# Fitting a minibinder to a bacterial DUF2384 protein

The target is a bacterial protein containing a DUF2384 domain.

Target sequence: MSAAVQRTLADLRDKGRLHSEDIADILSVAPAMVARWMRGEVAPDLGTRTAIGQLHYIVERLAATRTPQEVASWLHDAHPDFKGSGAMDLIRRGRITDVLAAVERLSPERSA

Starting binder, 63 residues: NFNSKENRLFWAFLIFRRLAKASPEERAEYKEAFGFDYEVAKEILKKAGDEDLKKVFDIYKAS

Structure prediction before any mutation:
């Protein structure tokens, strides 16, 4: 398995405080499987890699201007833009596109 | 969910924009990390209907 996936999962933990249980819940897999991915024992399938990439995009955009604790707070705390839900709640309910759109609102087009 | 048409189109849009000016090496690293090809994203956007692209653009602008 490529080191790139392991680095991505480490970024989710270190920059966003997303631990194996959080990632497993979002991806509907066992926490032990996420731990195996983190150790490089098995590679996630393509669809799972795409989902990990979307999570990583969110965390990286937030972390550009936020500490890990602030990223975690953004992800977990209720937002008026989400009708009082947290971003993680939306992601668990299959609404990650709304969260992706929200982080673009916070950090528009900095790479241009 | 991660398989919805809306999600695939919006993700393709974000990836296309982020990697549009990236080096071939950077694009290859992104593909290896996430399994999502810059060229696939470009093709998804090219094949999308005008109505679907408008929805994606509206989501982006409203965000």
């Amino acid at each position: 398995m490529s080191a790139a996936v392991q680095r991505t999962l480490a970024d989710l933990r270190d920059k966003g405080r997303l631990h194996s249980e959080d990632i497993a819940d979002i991806l509907s897999v066992a926490p032990a499987m996420v731990a195996r991915w983190m150790r490089g024992e098995v590679a996630p399938d393509l669809g799972t890699r795409t989902a990990i990439g979307q999570l990583h995009y969110i965390v990286e955009r937030l972390a550009a201007t936020r500490t890990p604790q602030e990223v975690a707070s953004w992800l977990h705390d209720a937002h008026p833009d989400f009708k009082g839900s947290g971003a993680m709640d939306l992601i668990r309910r299959g609404r990650i596109t709304d969260v992706l759109a929200a982080v673009e609102r916070l950090s528009p087009e900095r790479s241009a | 969910n991660f398989n919805s048409k809306e999600n695939r189109l919006f993700w393709a849009f974000l990836i296309f924009r982020r990697l549009a000016k990236a080096s071939p090496e950077e694009r290859a690293e992104y593909k290896e990390a996430f399994g999502f090809d810059y060229e696939v994203a470009k093709e998804i956007l090219k094949k999308a209907g005008d109505e679907d692209l408008k929805k994606v653009f509206d989501i982006y602008k409203a965000s």

The site is mostly helical. It runs from target A4, V5 and T8, across T50, G53, Q54 and Y57, to T97, L100, A101 and E104. Nothing here was measured: a model predicts every structure and every effect on binding.

Each variant swaps binder residues in the running best, initially the starting design.

## 1. What does N7→D do?

Result: Predicted binding is improved, and this becomes the running best. In the binder's first helix, N7 hydrogen-bonds to target Q54 and T97, whereas D7 simply packs against T97. The pose shifts, and binder R17 gains a hydrogen bond to target Y57, so the benefit may be indirect.

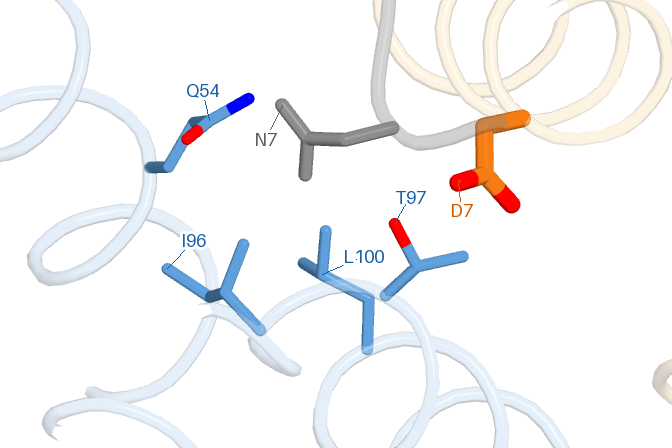
N7→D beside target Q54 and T97, with the old side chain gray, the new one orange and target residues blue. The close-ups each come from a single predicted structure, whose polar contacts are dashed; the text counts only contacts that most of the models share.

## 2. How does D7→N + W11→F fare?

Result: Computed binding goes down sharply. N7 recovers its hydrogen bonds, and F11 keeps tryptophan's contacts with target Q54 and L100 while adding Y57. But the pose moves and binder R17 loses its bond to Y57. Undoing the earlier swap probably contributes, as may the smaller ring.

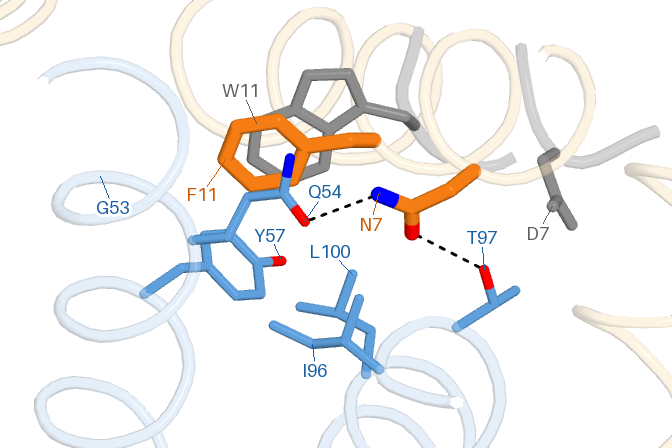
D7→N + W11→F near target Q54, Y57, T97 and L100.

## 3. What about A33→E + F34→Y in the second helix?

Result: The variant is predicted to bind worse. E33 keeps a backbone hydrogen bond to target R49. F34 had nestled among target A4, V5, T8 and G53, but in the shifted pose Y34 rests on H56 instead, which suggests a poorer fit.

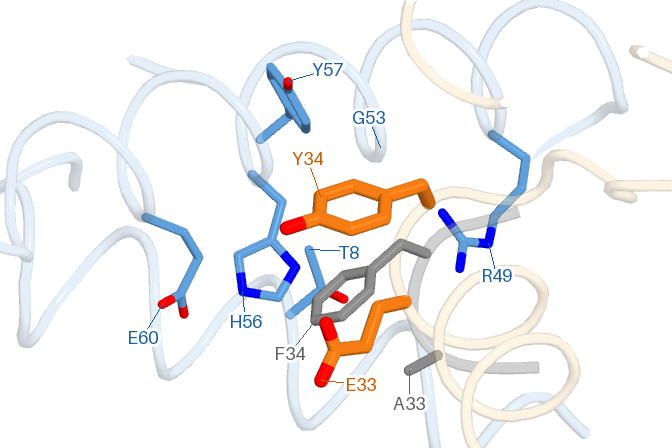
A33→E + F34→Y near target T8, R49 and H56, with the old binder laid onto the new pose.

## 4. What comes of W11→F + R18→E?

Result: The predicted effect is strongly negative. F11 loses target L100 as the pose shifts. Reversing the charge at binder position 18 trades a salt bridge with target E60 for one with R61 and gives up packing on Y57. Both W11→F variants fare badly, though neither isolates that swap.

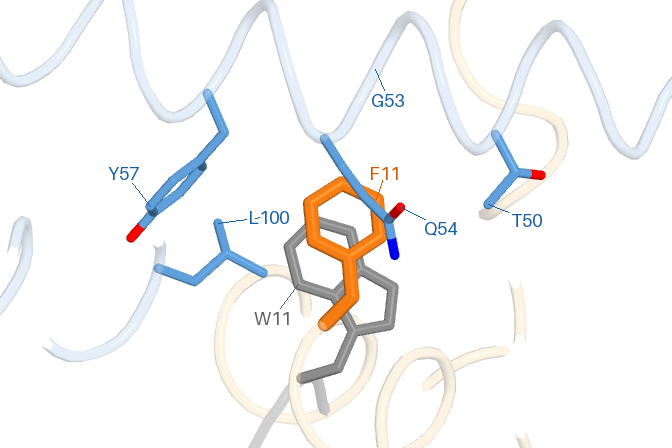
W11→F beside target G53, Q54, Y57 and L100.

## 5. What happens with F34→N + Y60→E?

Result: This is expected to be a far weaker binder, and the model cannot place it reliably. Polar side chains replace both F34 and the loop residue Y60, which lay against target T97 and A101. Losing aromatic packing at both ends of the site is a plausible cause.

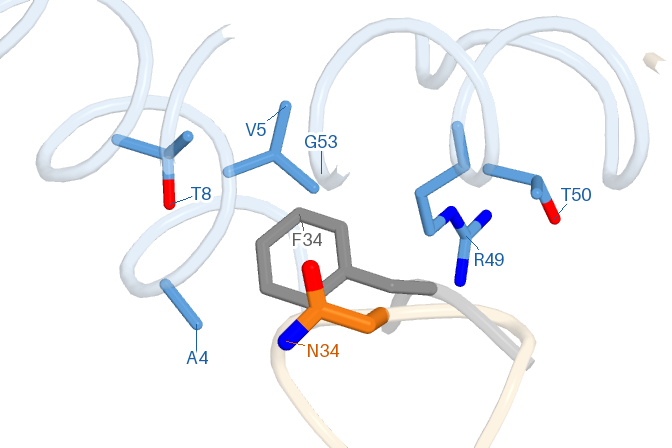
F34→N with target A4, V5, T8 and G53.

## 6. Does S63→A matter?

Result: Predicted binding is essentially unchanged, so S63 stays. This last binder residue has no lasting target contact in the running best. Alanine makes a hydrogen bond to target R105 through its backbone, apparently to little effect.

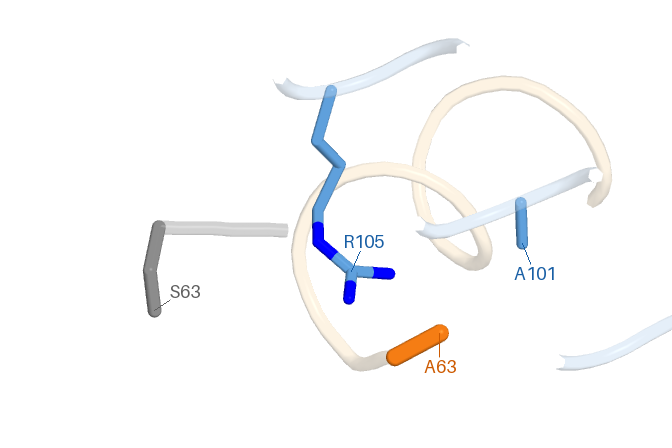
S63→A near target A101 and R105, with the old binder laid onto the new pose.

## 7. Where does F2→Q + F10→W lead?

Result: Computed binding goes down. Binder loop residue F2 has no stable contact, and Q2 only grazes target G94. In the first helix, F10 covers target T97, L100, A101 and E104, while W10 misses L100. The larger ring may sit less well on this patch.

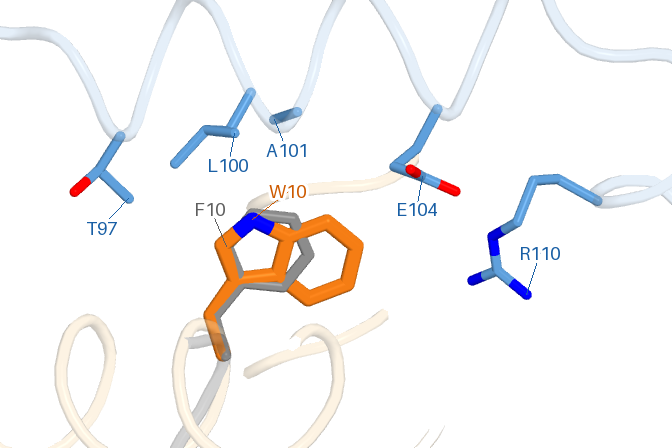
F10→W against target T97, L100, A101 and E104.

## 8. How about F34→W + F36→K?

Result: Predicted binding is greatly reduced, with no dependable pose. Binder F36, in a loop, had packed against target T50, G53 and Q54. Tryptophan may crowd the space F34 filled, and charged lysine may be a poor substitute for the neighbouring ring.

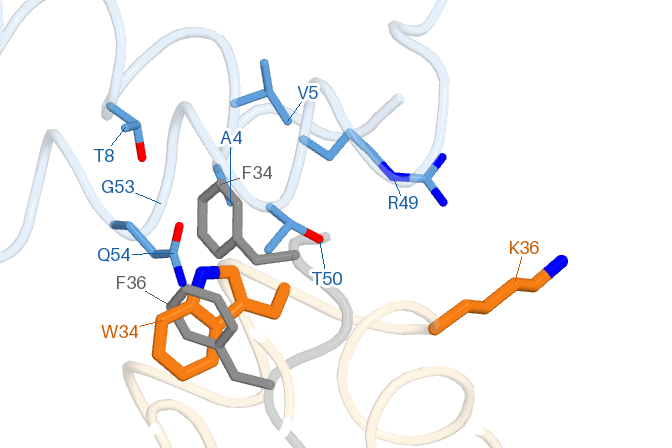
F34→W + F36→K near target V5, T8, T50, G53 and Q54.

## 9. What does F34→Y do alone?

Result: It is predicted to bind worse. Y34 hydrogen-bonds to target T8 and still touches G53, but loses A4 and V5. With only a hydroxyl added, the likely lesson is that nonpolar packing here is worth more than the new bond.

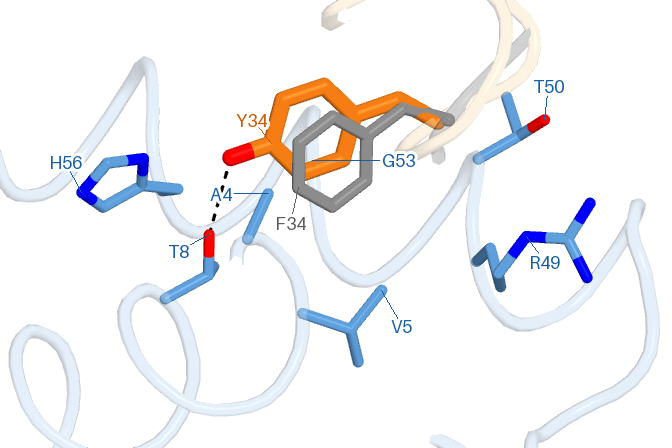
F34→Y among target A4, V5, T8 and G53.

## 10. What is the effect of F2→H + R17→Y?

Result: The predicted effect is negative. H2, like F2, finds no regular partner. Binder R17 forms a salt bridge with target E104 and a hydrogen bond to Y57, despite the positive R61 nearby. Y17 trades both for contact with target A112, probably a poor exchange.

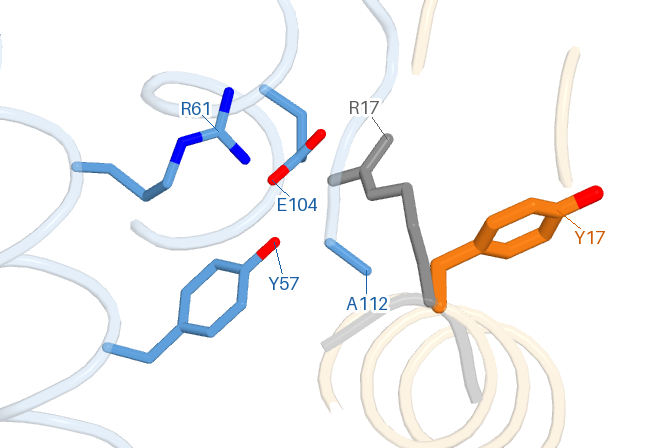
R17→Y with target Y57, R61, E104 and A112.

## 11. What follows from F10→G + A33→G?

Result: The variant is predicted to bind much worse. G10 loses all of the ring's packing on the target's T97–E104 stretch. G33 keeps its backbone bond to target R49, but binder E32 and F34 lose theirs to the target as the pose shifts. Glycine may also loosen both helices.

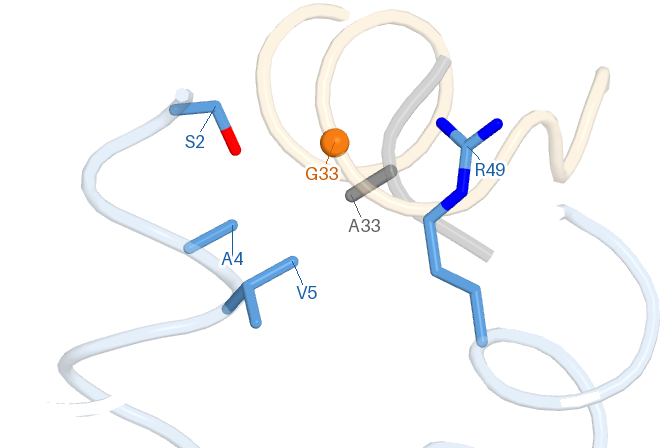
A33→G near target A4, V5 and R49.

## 12. How does A33→R + Y60→M turn out?

Result: Predicted binding is reduced. R33 adds hydrogen bonds to target T8 and H56 and a salt bridge to D11, but sits near the positive R7. M60 touches target E104 rather than T97 and A101. The pose shifts, and the new bonds apparently do not cover the losses.

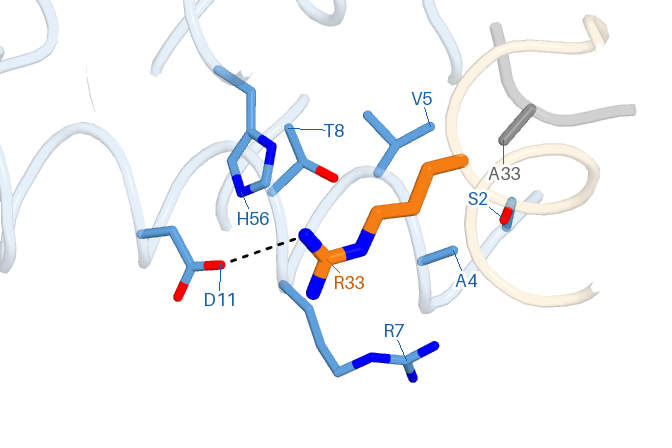
A33→R among target R7, T8, D11 and H56.

## 13. What does L14→Y change?

Result: Computed binding drops steeply. From the binder's first helix, L14 spans target Y57, L100 and E104, whereas Y14 reaches only Y57. Binder F10 and R17 also lose contacts, suggesting that the ring is too bulky and disturbs its neighbours.

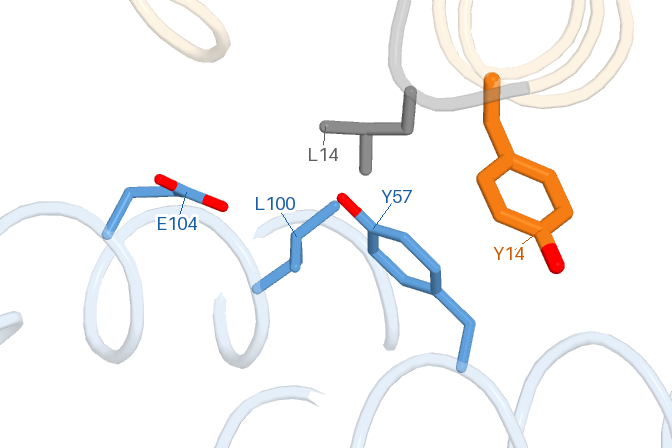
L14→Y beside target Y57, L100 and E104.

## 14. And D7→L + F10→A?

Result: This is expected to be a much weaker binder. L7 still packs against target T97, but A10 merely brushes that residue and loses the rest of the patch. As with glycine, the missing ring is the likely cost, though the lost charge at binder position 7 may matter too.

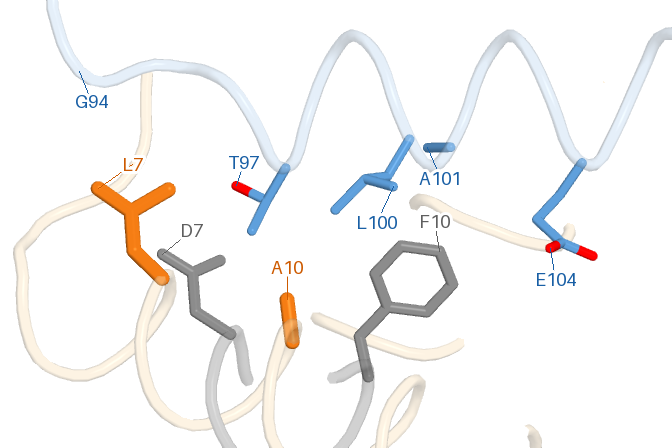
D7→L + F10→A near target T97, L100, A101 and E104.

## 15. What do F36→M + Y60→F bring?

Result: Predicted binding is reduced. M36 does not maintain the ring's contacts with target T50, G53 and Q54, and F60 moves from target T97 and A101 to E104. Both swaps keep hydrophobic side chains, so shape or tyrosine's hydroxyl may matter.

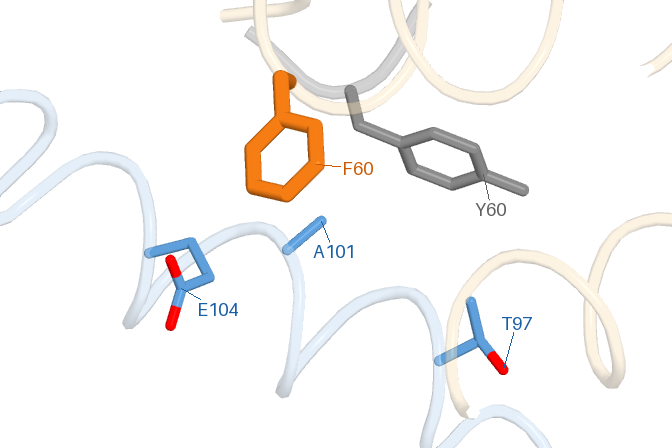
Y60→F beside target T97, A101 and E104.

## 16. What happens with L14→I + R18→I?

Result: Predicted binding stays about level, and the running best is kept. I14 holds target Y57 and E104 but loses L100. I18 still packs against Y57 without arginine's salt bridge to target E60, so that bridge appears dispensable, at least in this pairing.

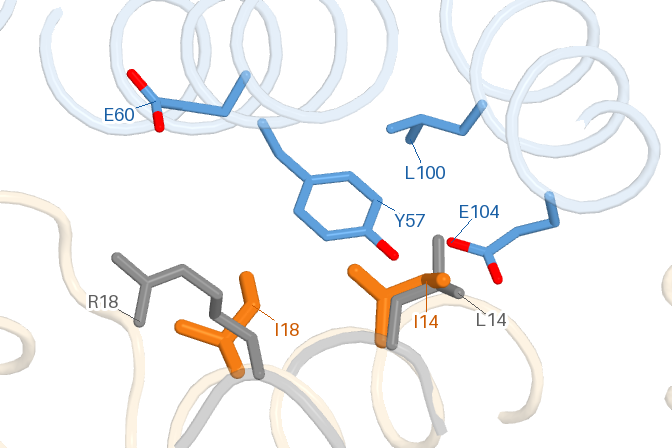
L14→I + R18→I near target Y57, E60, L100 and E104.

## 17. What is the outcome of F10→Y + K61→P?

Result: The variant is predicted to bind better and becomes the running best. Y10 keeps target T97, L100 and A101 but releases E104. In the binder's terminal loop, K61 had no consistent contact, while P61 packs against target A101, E104 and R105 in a shifted pose. Proline may also stiffen the loop, but neither swap is tested alone.

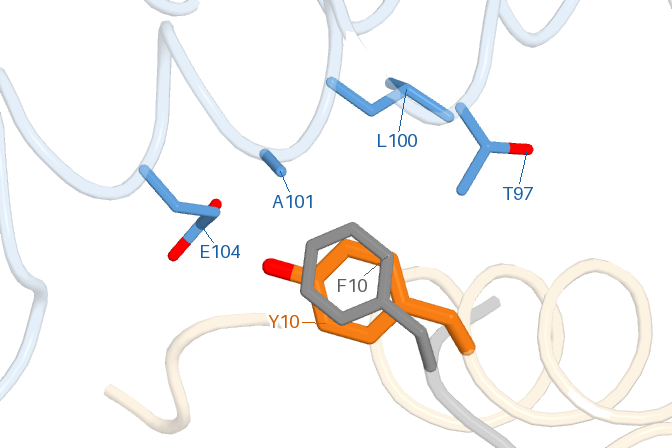
F10→Y against target T97, L100, A101 and E104.

## What this target wants

The best design carries N7→D + F10→Y + K61→P and is predicted to bind far better than the start.

Final sequence: NFNSKEDRLYWAFLIFRRLAKASPEERAEYKEAFGFDYEVAKEILKKAGDEDLKKVFDIYPAS

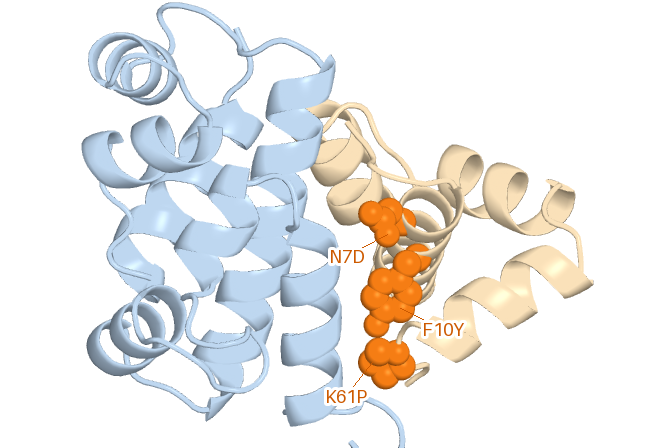
The final complex, with the target pale blue, the binder pale orange and the side chains that differ from the start as orange spheres.

Along the binder's first helix, the predictions favor aspartate over asparagine at 7, phenylalanine or tyrosine at 10 over target T97, L100 and A101, and tryptophan at 11 against target Q54 and Y57. Position 14 suits a compact aliphatic residue, and 17 an arginine reaching target Y57 and E104. Further along, they favor phenylalanine at 34 near target T8 and G53, phenylalanine at 36, tyrosine at 60 and, alongside Y10, proline at 61. Binder positions 18 and 63 look more forgiving.

The clearest swaps to avoid are tyrosine at 14 or 34, each predicted to weaken binding by itself. Paired swaps also argue against tiny residues at 10, phenylalanine at 11, and asparagine or tryptophan at 34. Overall, the predictions favor well-fitted packing over extra hydrogen bonds.